# A nanobody against a Streptomyces response regulatory domain

The target is a response regulatory domain-containing protein from Streptomyces. Its site is mostly helical, pairing a strip of nonpolar side chains with a few polar ones.

Target sequence: MITVLLVATDEEAVVLREHIHRNPHFRVISHTPSPRLALAQAHVLLPDVAVLDPSMNGDSDPAVLFTGLRALAPPSGVILRTTPATADFPELGDVLEEGAVHRAPRDDENSLMEALITIGRRRESCDPDR

Starting nanobody: QVQLQESGGGLVQAGGSLRLSCAASAAVSNIVFYGWYRQAPGKERAAAAAADSDDNTVAADSVKGRFTISRDNAKNTVYLQMNSLKPEDTAVYYCAAFYAAGPPRLYWGQGTQVTVSS

Folding the sequences together gives this model.
Amino acid sequence: MITVLLVATDEEAVVLREHIHRNPHFRVISHTPSPRLALAQAHVLLPDVAVLDPSMNGDSDPAVLFTGLRALAPPSGVILRTTPATADFPELGDVLEEGAVHRAPRDDENSLMEALITIGRRRESCDPDR
Amino acid sequence: QVQLQESGGGLVQAGGSLRLSCAASAAVSNIVFYGWYRQAPGKERAAAAAADSDDNTVAADSVKGRFTISRDNAKNTVYLQMNSLKPEDTAVYYCAAFYAAGPPRLYWGQGTQVTVSS
Repeated sequence: MITVLLVATDEEAVVLREHIHRNPHFRVISHTPSPRLALAQAHVLLPDVAVLDPSMNGDSDPAVLFTGLRALAPPSGVILRTTPATADFPELGDVLEEGAVHRAPRDDENSLMEALITIGRRRESCDPDR
Repeated sequence: QVQLQESGGGLVQAGGSLRLSCAASAAVSNIVFYGWYRQAPGKERAAAAAADSDDNTVAADSVKGRFTISRDNAKNTVYLQMNSLKPEDTAVYYCAAFYAAGPPRLYWGQGTQVTVSS
């Protein structure tokens, strides 16, 4: 079971939850439109992955959100849902190179589930037999 | 550089209450989120409760309904009210605050011991 925190508006979270729950290996354990509350929730709930949607509140610097998620112990995976117009999170460089952050274009219907499966395989591969 | 200093720890009987305080050297009104973490003997440090900059709170299931996190911006202090304490609450408690200035980072206090006797 891979736990998911959604950072999106309530309206988008309904759609995303329905999509994610089509695969029973994933469970959305919380959602919020607020990046700041998402950070507090993530530190307490320790989700396996956080899904960041462009609909989330724009009042926070994206670098703050990503830096805060990187400070989790154990760290969560991050899926950044992107659009062509708003794809740029310039503080992502080092985090992307660690393989902990995946881009999922919103206009690619399969991208979110593919990213979730990739993160799920990675966490399973931390099995001692590997 | 932000400094956090915890106080209020000690020995308490099961069923009792304690209030932990955390004085900050930077304005707590400027934090992204703040939290109280604990580390029991032989365990990893884990968050007990946290709150965002609008004071919306979240708590671990093990302490939900018993622990309340808060802050006082005028006193520049973060609090943890702990009620109905249990022996399994015995741990070193750490205040933490995430400040966006900077580079953004999480700052930690030195820790305060809470011991709950049966």

Every structure and effect described here comes from prediction, with no binding measurements behind it. Residues are numbered sequentially along each chain, without an antibody numbering scheme.

The site runs from R36 to L45, with V64, T67 and G68 nearby. The nanobody, initially the running best, meets it with all three CDR loops and framework residues Y37 and A47. Substitutions always refer to the nanobody.

## The loops over the helical face

D52M with V58L is expected to hurt badly, and the variant has no reliable placement on the target. In CDR2, D52 lies against the target's R36 and L37, while V58 sits on A40, Q41 and V44. Methionine removes a negative charge near arginine, and leucine reaches farther than valine; either could be responsible.

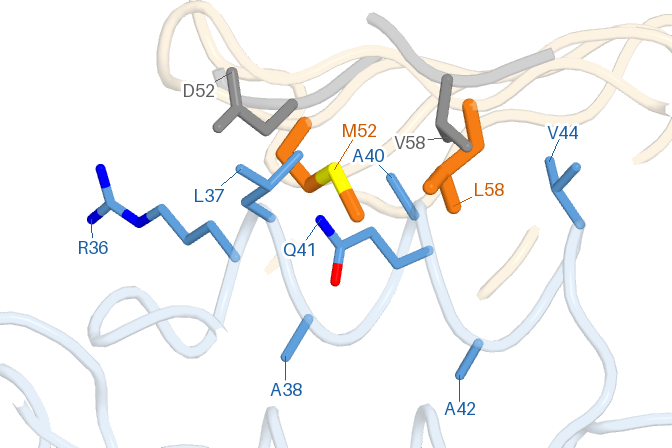
V58L and D52M are overlaid on the earlier pose near target R36, L37, A40 and V44, with old side chains gray, new ones orange and target residues blue. Only one of the repeated predictions is pictured each time, with dashes for its possible hydrogen bonds; the text counts only contacts that most of the models share.

N56F with F98Y is expected to help, and this variant becomes the running best. Position 56 keeps touching the target's L37, now with a nonpolar ring. In CDR3, the ring at 98 trades target V64, T67 and G68 for L39. The binder's V58 gains target L45, while its Y37 stops packing against H43 and its P104 leaves V64. The interface seems to shift, though neither substitution can be credited alone.

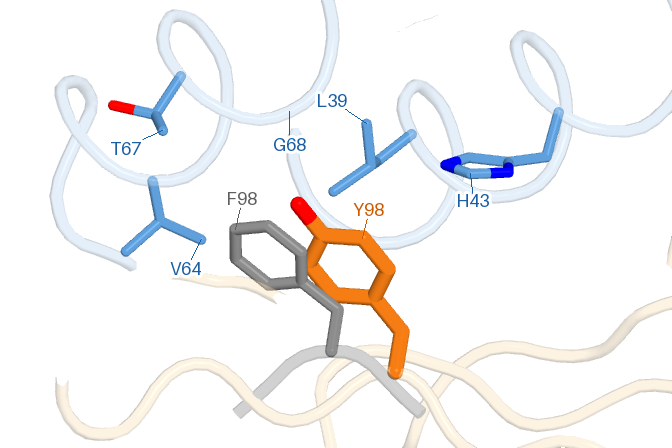
F98Y is shown with target L39, H43, V64, T67 and G68.

Combining F33Q and F56W is expected to hurt severely, leaving the binding position uncertain. F33, in CDR1, covers the target's L39, A40 and H43, and polar glutamine may be a poor replacement on that largely nonpolar patch. Tryptophan also adds bulk beside target L37.

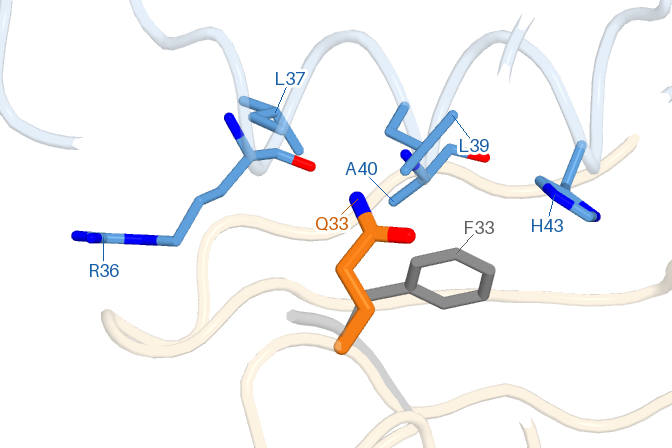
F33Q is overlaid on the earlier pose near target L39, A40 and H43.

## The flanks and the V44 patch

S53D plus A100W is expected to hurt greatly, with no dependable complex predicted. The binder's S53 hydrogen-bonds to target R36, and its A100 rests against V64. Aspartate could in principle pair with arginine, but any such benefit fails to rescue a variant that also puts tryptophan where only a methyl group sat.

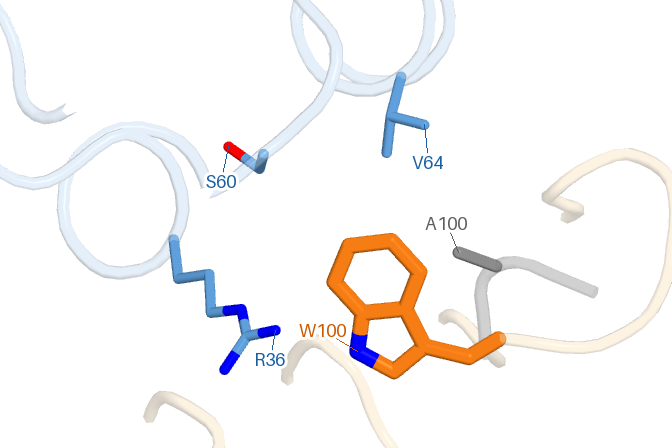
A100W is shown with target R36, S60 and V64.

A large loss follows V58I with L106F, which is expected to hurt enough that the pose becomes unclear. V58 nestles among the target's A40, Q41, V44 and L45, whereas the binder's L106 only grazes H43. Isoleucine adds just one carbon, so either that space is tight or the new ring at 106 is unwelcome.

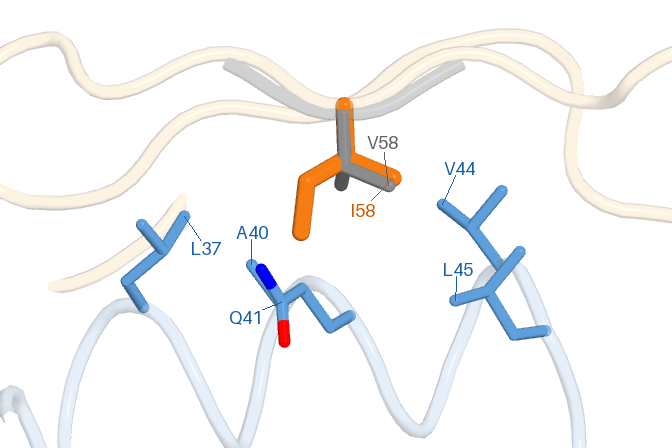
V58I is overlaid on the earlier pose among target A40, Q41, V44 and L45.

F56S with A59V is expected to make little difference, so the running best stays. Serine still reaches the target's L37, suggesting that a ring at 56 is dispensable. Position 59 remains peripheral: alanine brushes target V44 and L45, and valine brushes only V44.

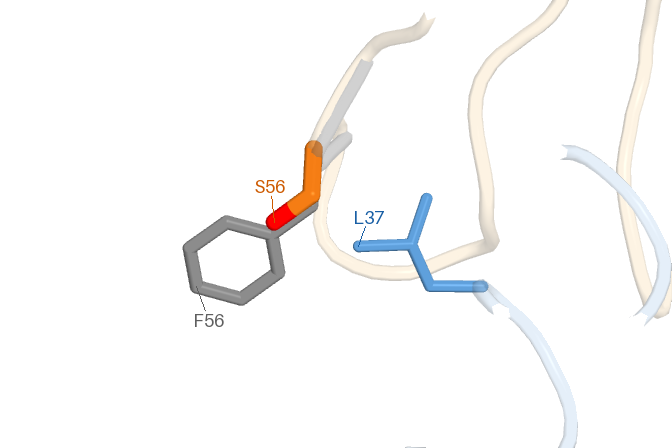
F56S is shown beside target L37.

## The two ends of the helical strip

Pairing D52H with L106N is expected to hurt markedly, and no trustworthy pose emerges. Histidine replaces the acid beside the target's R36 and L37 with a rigid, polar ring. Asparagine removes a nonpolar side chain near target H43. With no new contacts to inspect, the cause stays open.

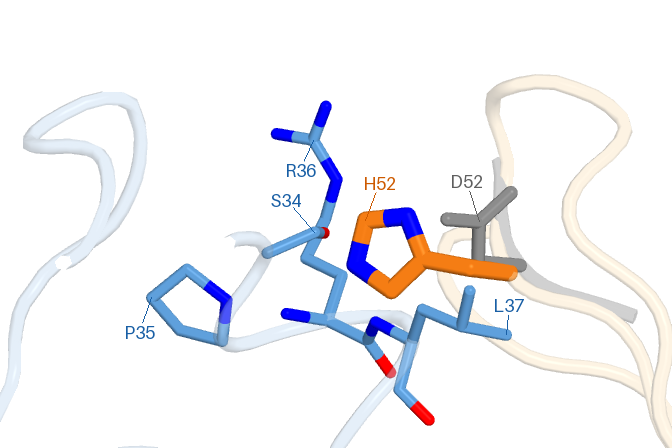
D52H is overlaid on the earlier pose near target S34, P35, R36 and L37.

V58F with P104V is expected to hurt heavily, leaving the nanobody without a settled position. Phenylalanine may be too large for valine's place against target A40 and V44. The binder's P104 merely skims T67, but replacing proline could also loosen CDR3.

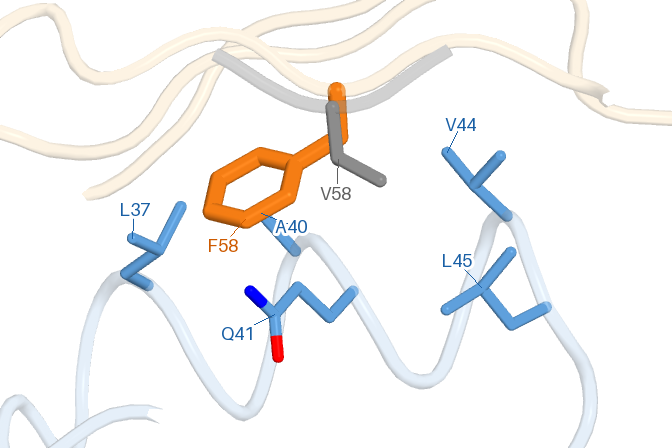
V58F is overlaid on the earlier pose among target L37, A40, Q41, V44 and L45.

F33Y and D52G together are expected to hurt sharply, and the predicted arrangement is unreliable. Tyrosine adds a hydroxyl to the ring covering target L39, A40 and H43, where it might lack room or a partner. Glycine removes the side chain against R36 and L37 and makes CDR2 more flexible.

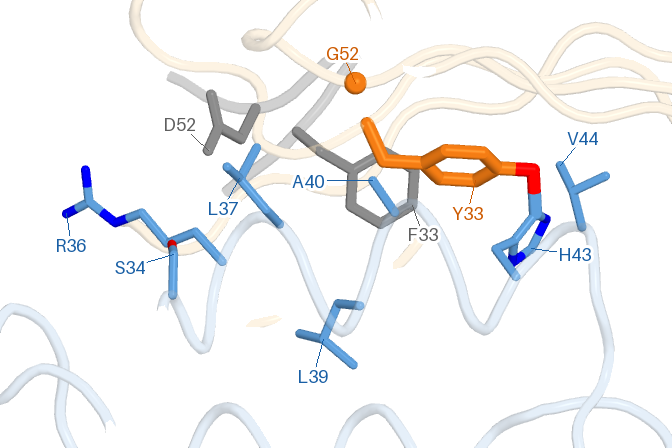
F33Y and D52G are shown with target R36, L37, L39, A40 and H43.

A59P with Y98W is expected to hurt, though less drastically, since a pose survives. Tryptophan contacts the target's G68 instead of L39, proline only brushes V44, and the binder's V58 loses L45. Both lost leucine contacts arrived with the earlier improvement, which hints that they matter.

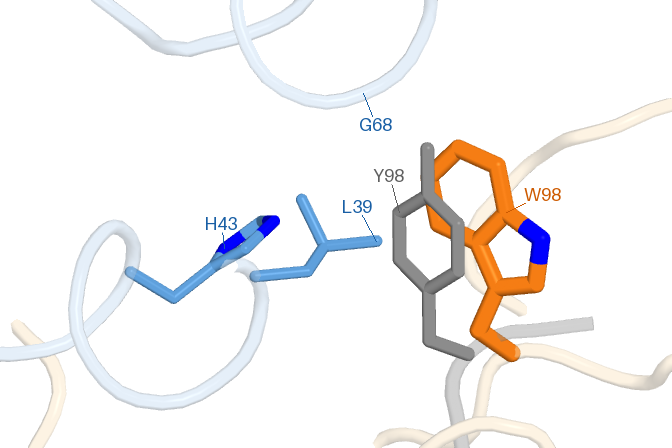
Y98W is shown with target L39, H43 and G68.

## Around A40, L37 and R36

With F33Y and A50M, the variant is expected to hurt binding substantially, and its placement is unresolved. The binder's A50 meets target A40 directly, and contact between alanines leaves little space for methionine. The hydroxyl at 33 again accompanies a loss, but again has a partner that could explain it.

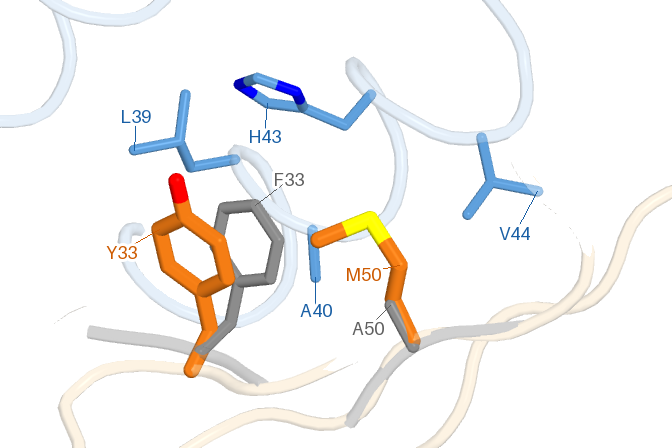
F33Y and A50M are overlaid on the earlier pose near target L39, A40, H43 and V44.

F56N plus V58F is expected to hurt considerably, giving no credible docking position. Asparagine already sits against target L37 in the starting design, so suspicion falls mainly on phenylalanine crowding the surface formed by A40, Q41, V44 and L45.

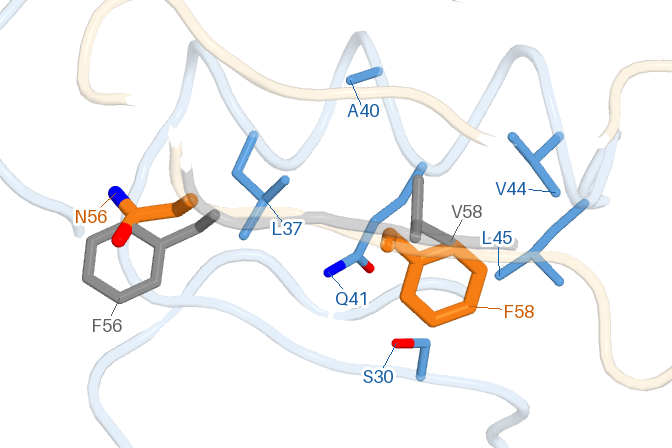
V58F and F56N are shown with target L37, A40, Q41, V44 and L45.

D52I with A59V is expected to help, and both enter the running best. Isoleucine keeps contact with target R36 and L37, plausibly suiting leucine and the hydrocarbon stem of arginine. R36 loses its hydrogen bond to the binder's S53 but gains backbone hydrogen bonds with I31 and V32 in CDR1. V59 still only grazes target V44 and L45 and appeared earlier in a neutral variant, making I52 the likelier contributor, although it is never tested alone.

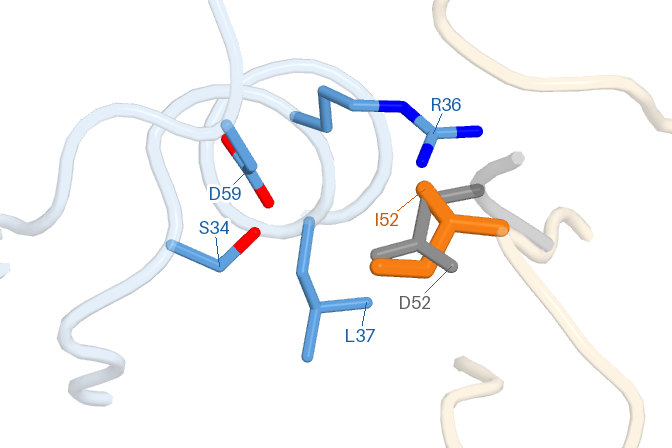
D52I is shown with target S34, R36, L37 and D59.

The pair F33L and A50Y is expected to hurt profoundly, with no convincing pose remaining. Leucine stays nonpolar but gives up the flat ring over target L39, A40 and H43. Tyrosine brings considerable bulk to the close contact with A40.

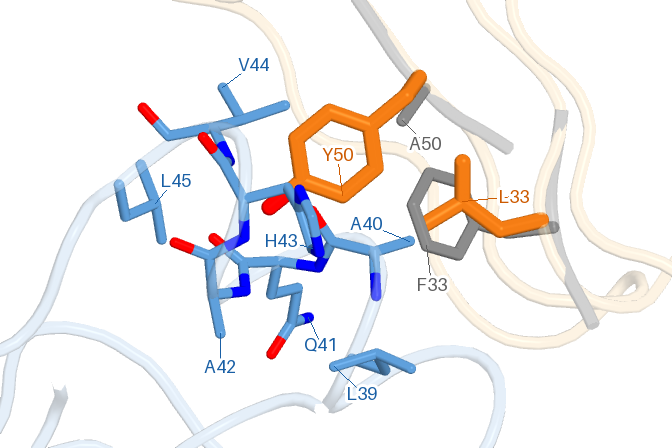
F33L and A50Y are overlaid on the earlier pose near target L39, A40, H43 and V44.

I31A with F56N is expected to help, giving a new running best. Alanine preserves the hydrogen bond to target R36, which uses the backbone and needs no large side chain. Asparagine keeps contact with L37, and the binder's Y98 gives up a contact with H43. These contacts do not explain the gain.

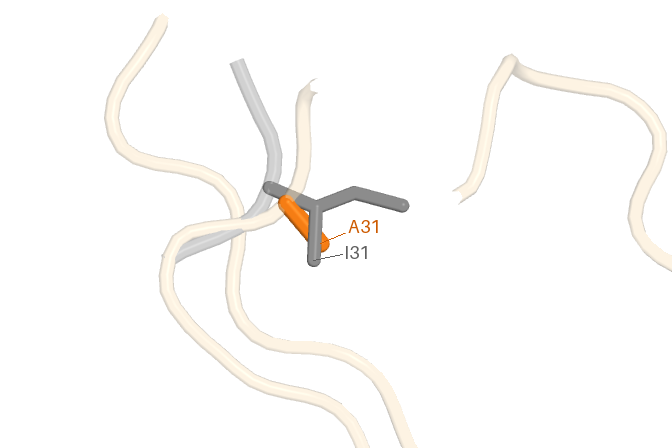
I31A is shown, with no target residue close enough to be drawn.

## The assembled interface

That variant is the overall best, predicted to be far better than the start and to form a well-defined interface. It carries I31A, D52I, A59V and F98Y, with position 56 back to asparagine.

Final nanobody: QVQLQESGGGLVQAGGSLRLSCAASAAVSNAVFYGWYRQAPGKERAAAAAAISDDNTVVADSVKGRFTISRDNAKNTVYLQMNSLKPEDTAVYYCAAYYAAGPPRLYWGQGTQVTVSS

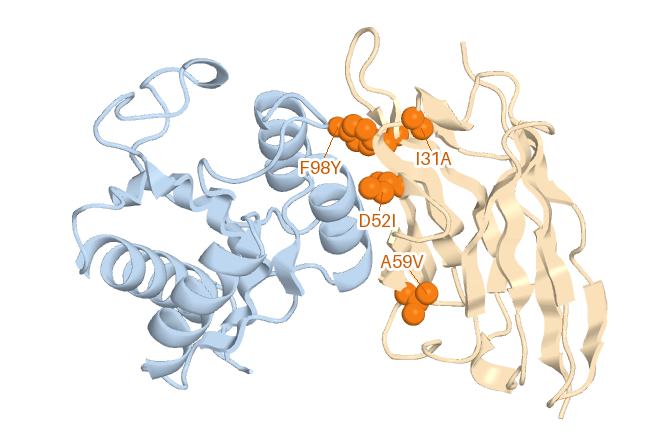
The final complex shows the target in pale blue, the binder in pale orange and side chains that differ from the start as orange spheres.

## What this target wants

The predictions favor compact nonpolar side chains along the helix: the binder's A50 against target A40, A47 against V44, and V58 across A40, Q41, V44 and L45. Beside them, F33 covers L39, A40 and H43, Y98 meets L39, and A100 touches V64. The binder's Y37 hydrogen-bonds to H43, with L106 alongside.

At target R36, they favor backbone hydrogen bonds from binder positions 31 and 32, with isoleucine at 52. An acid there is unnecessary, but methionine, histidine and glycine all appear in much poorer variants. Position 56 accepts asparagine, serine or phenylalanine against L37.

They disfavor replacing F33, enlarging A50 or V58, and placing tryptophan at 98 or 100. Because substitutions come in pairs, these cautions are inferences, best supported at 33 and 58, where several different replacements all accompany large predicted losses.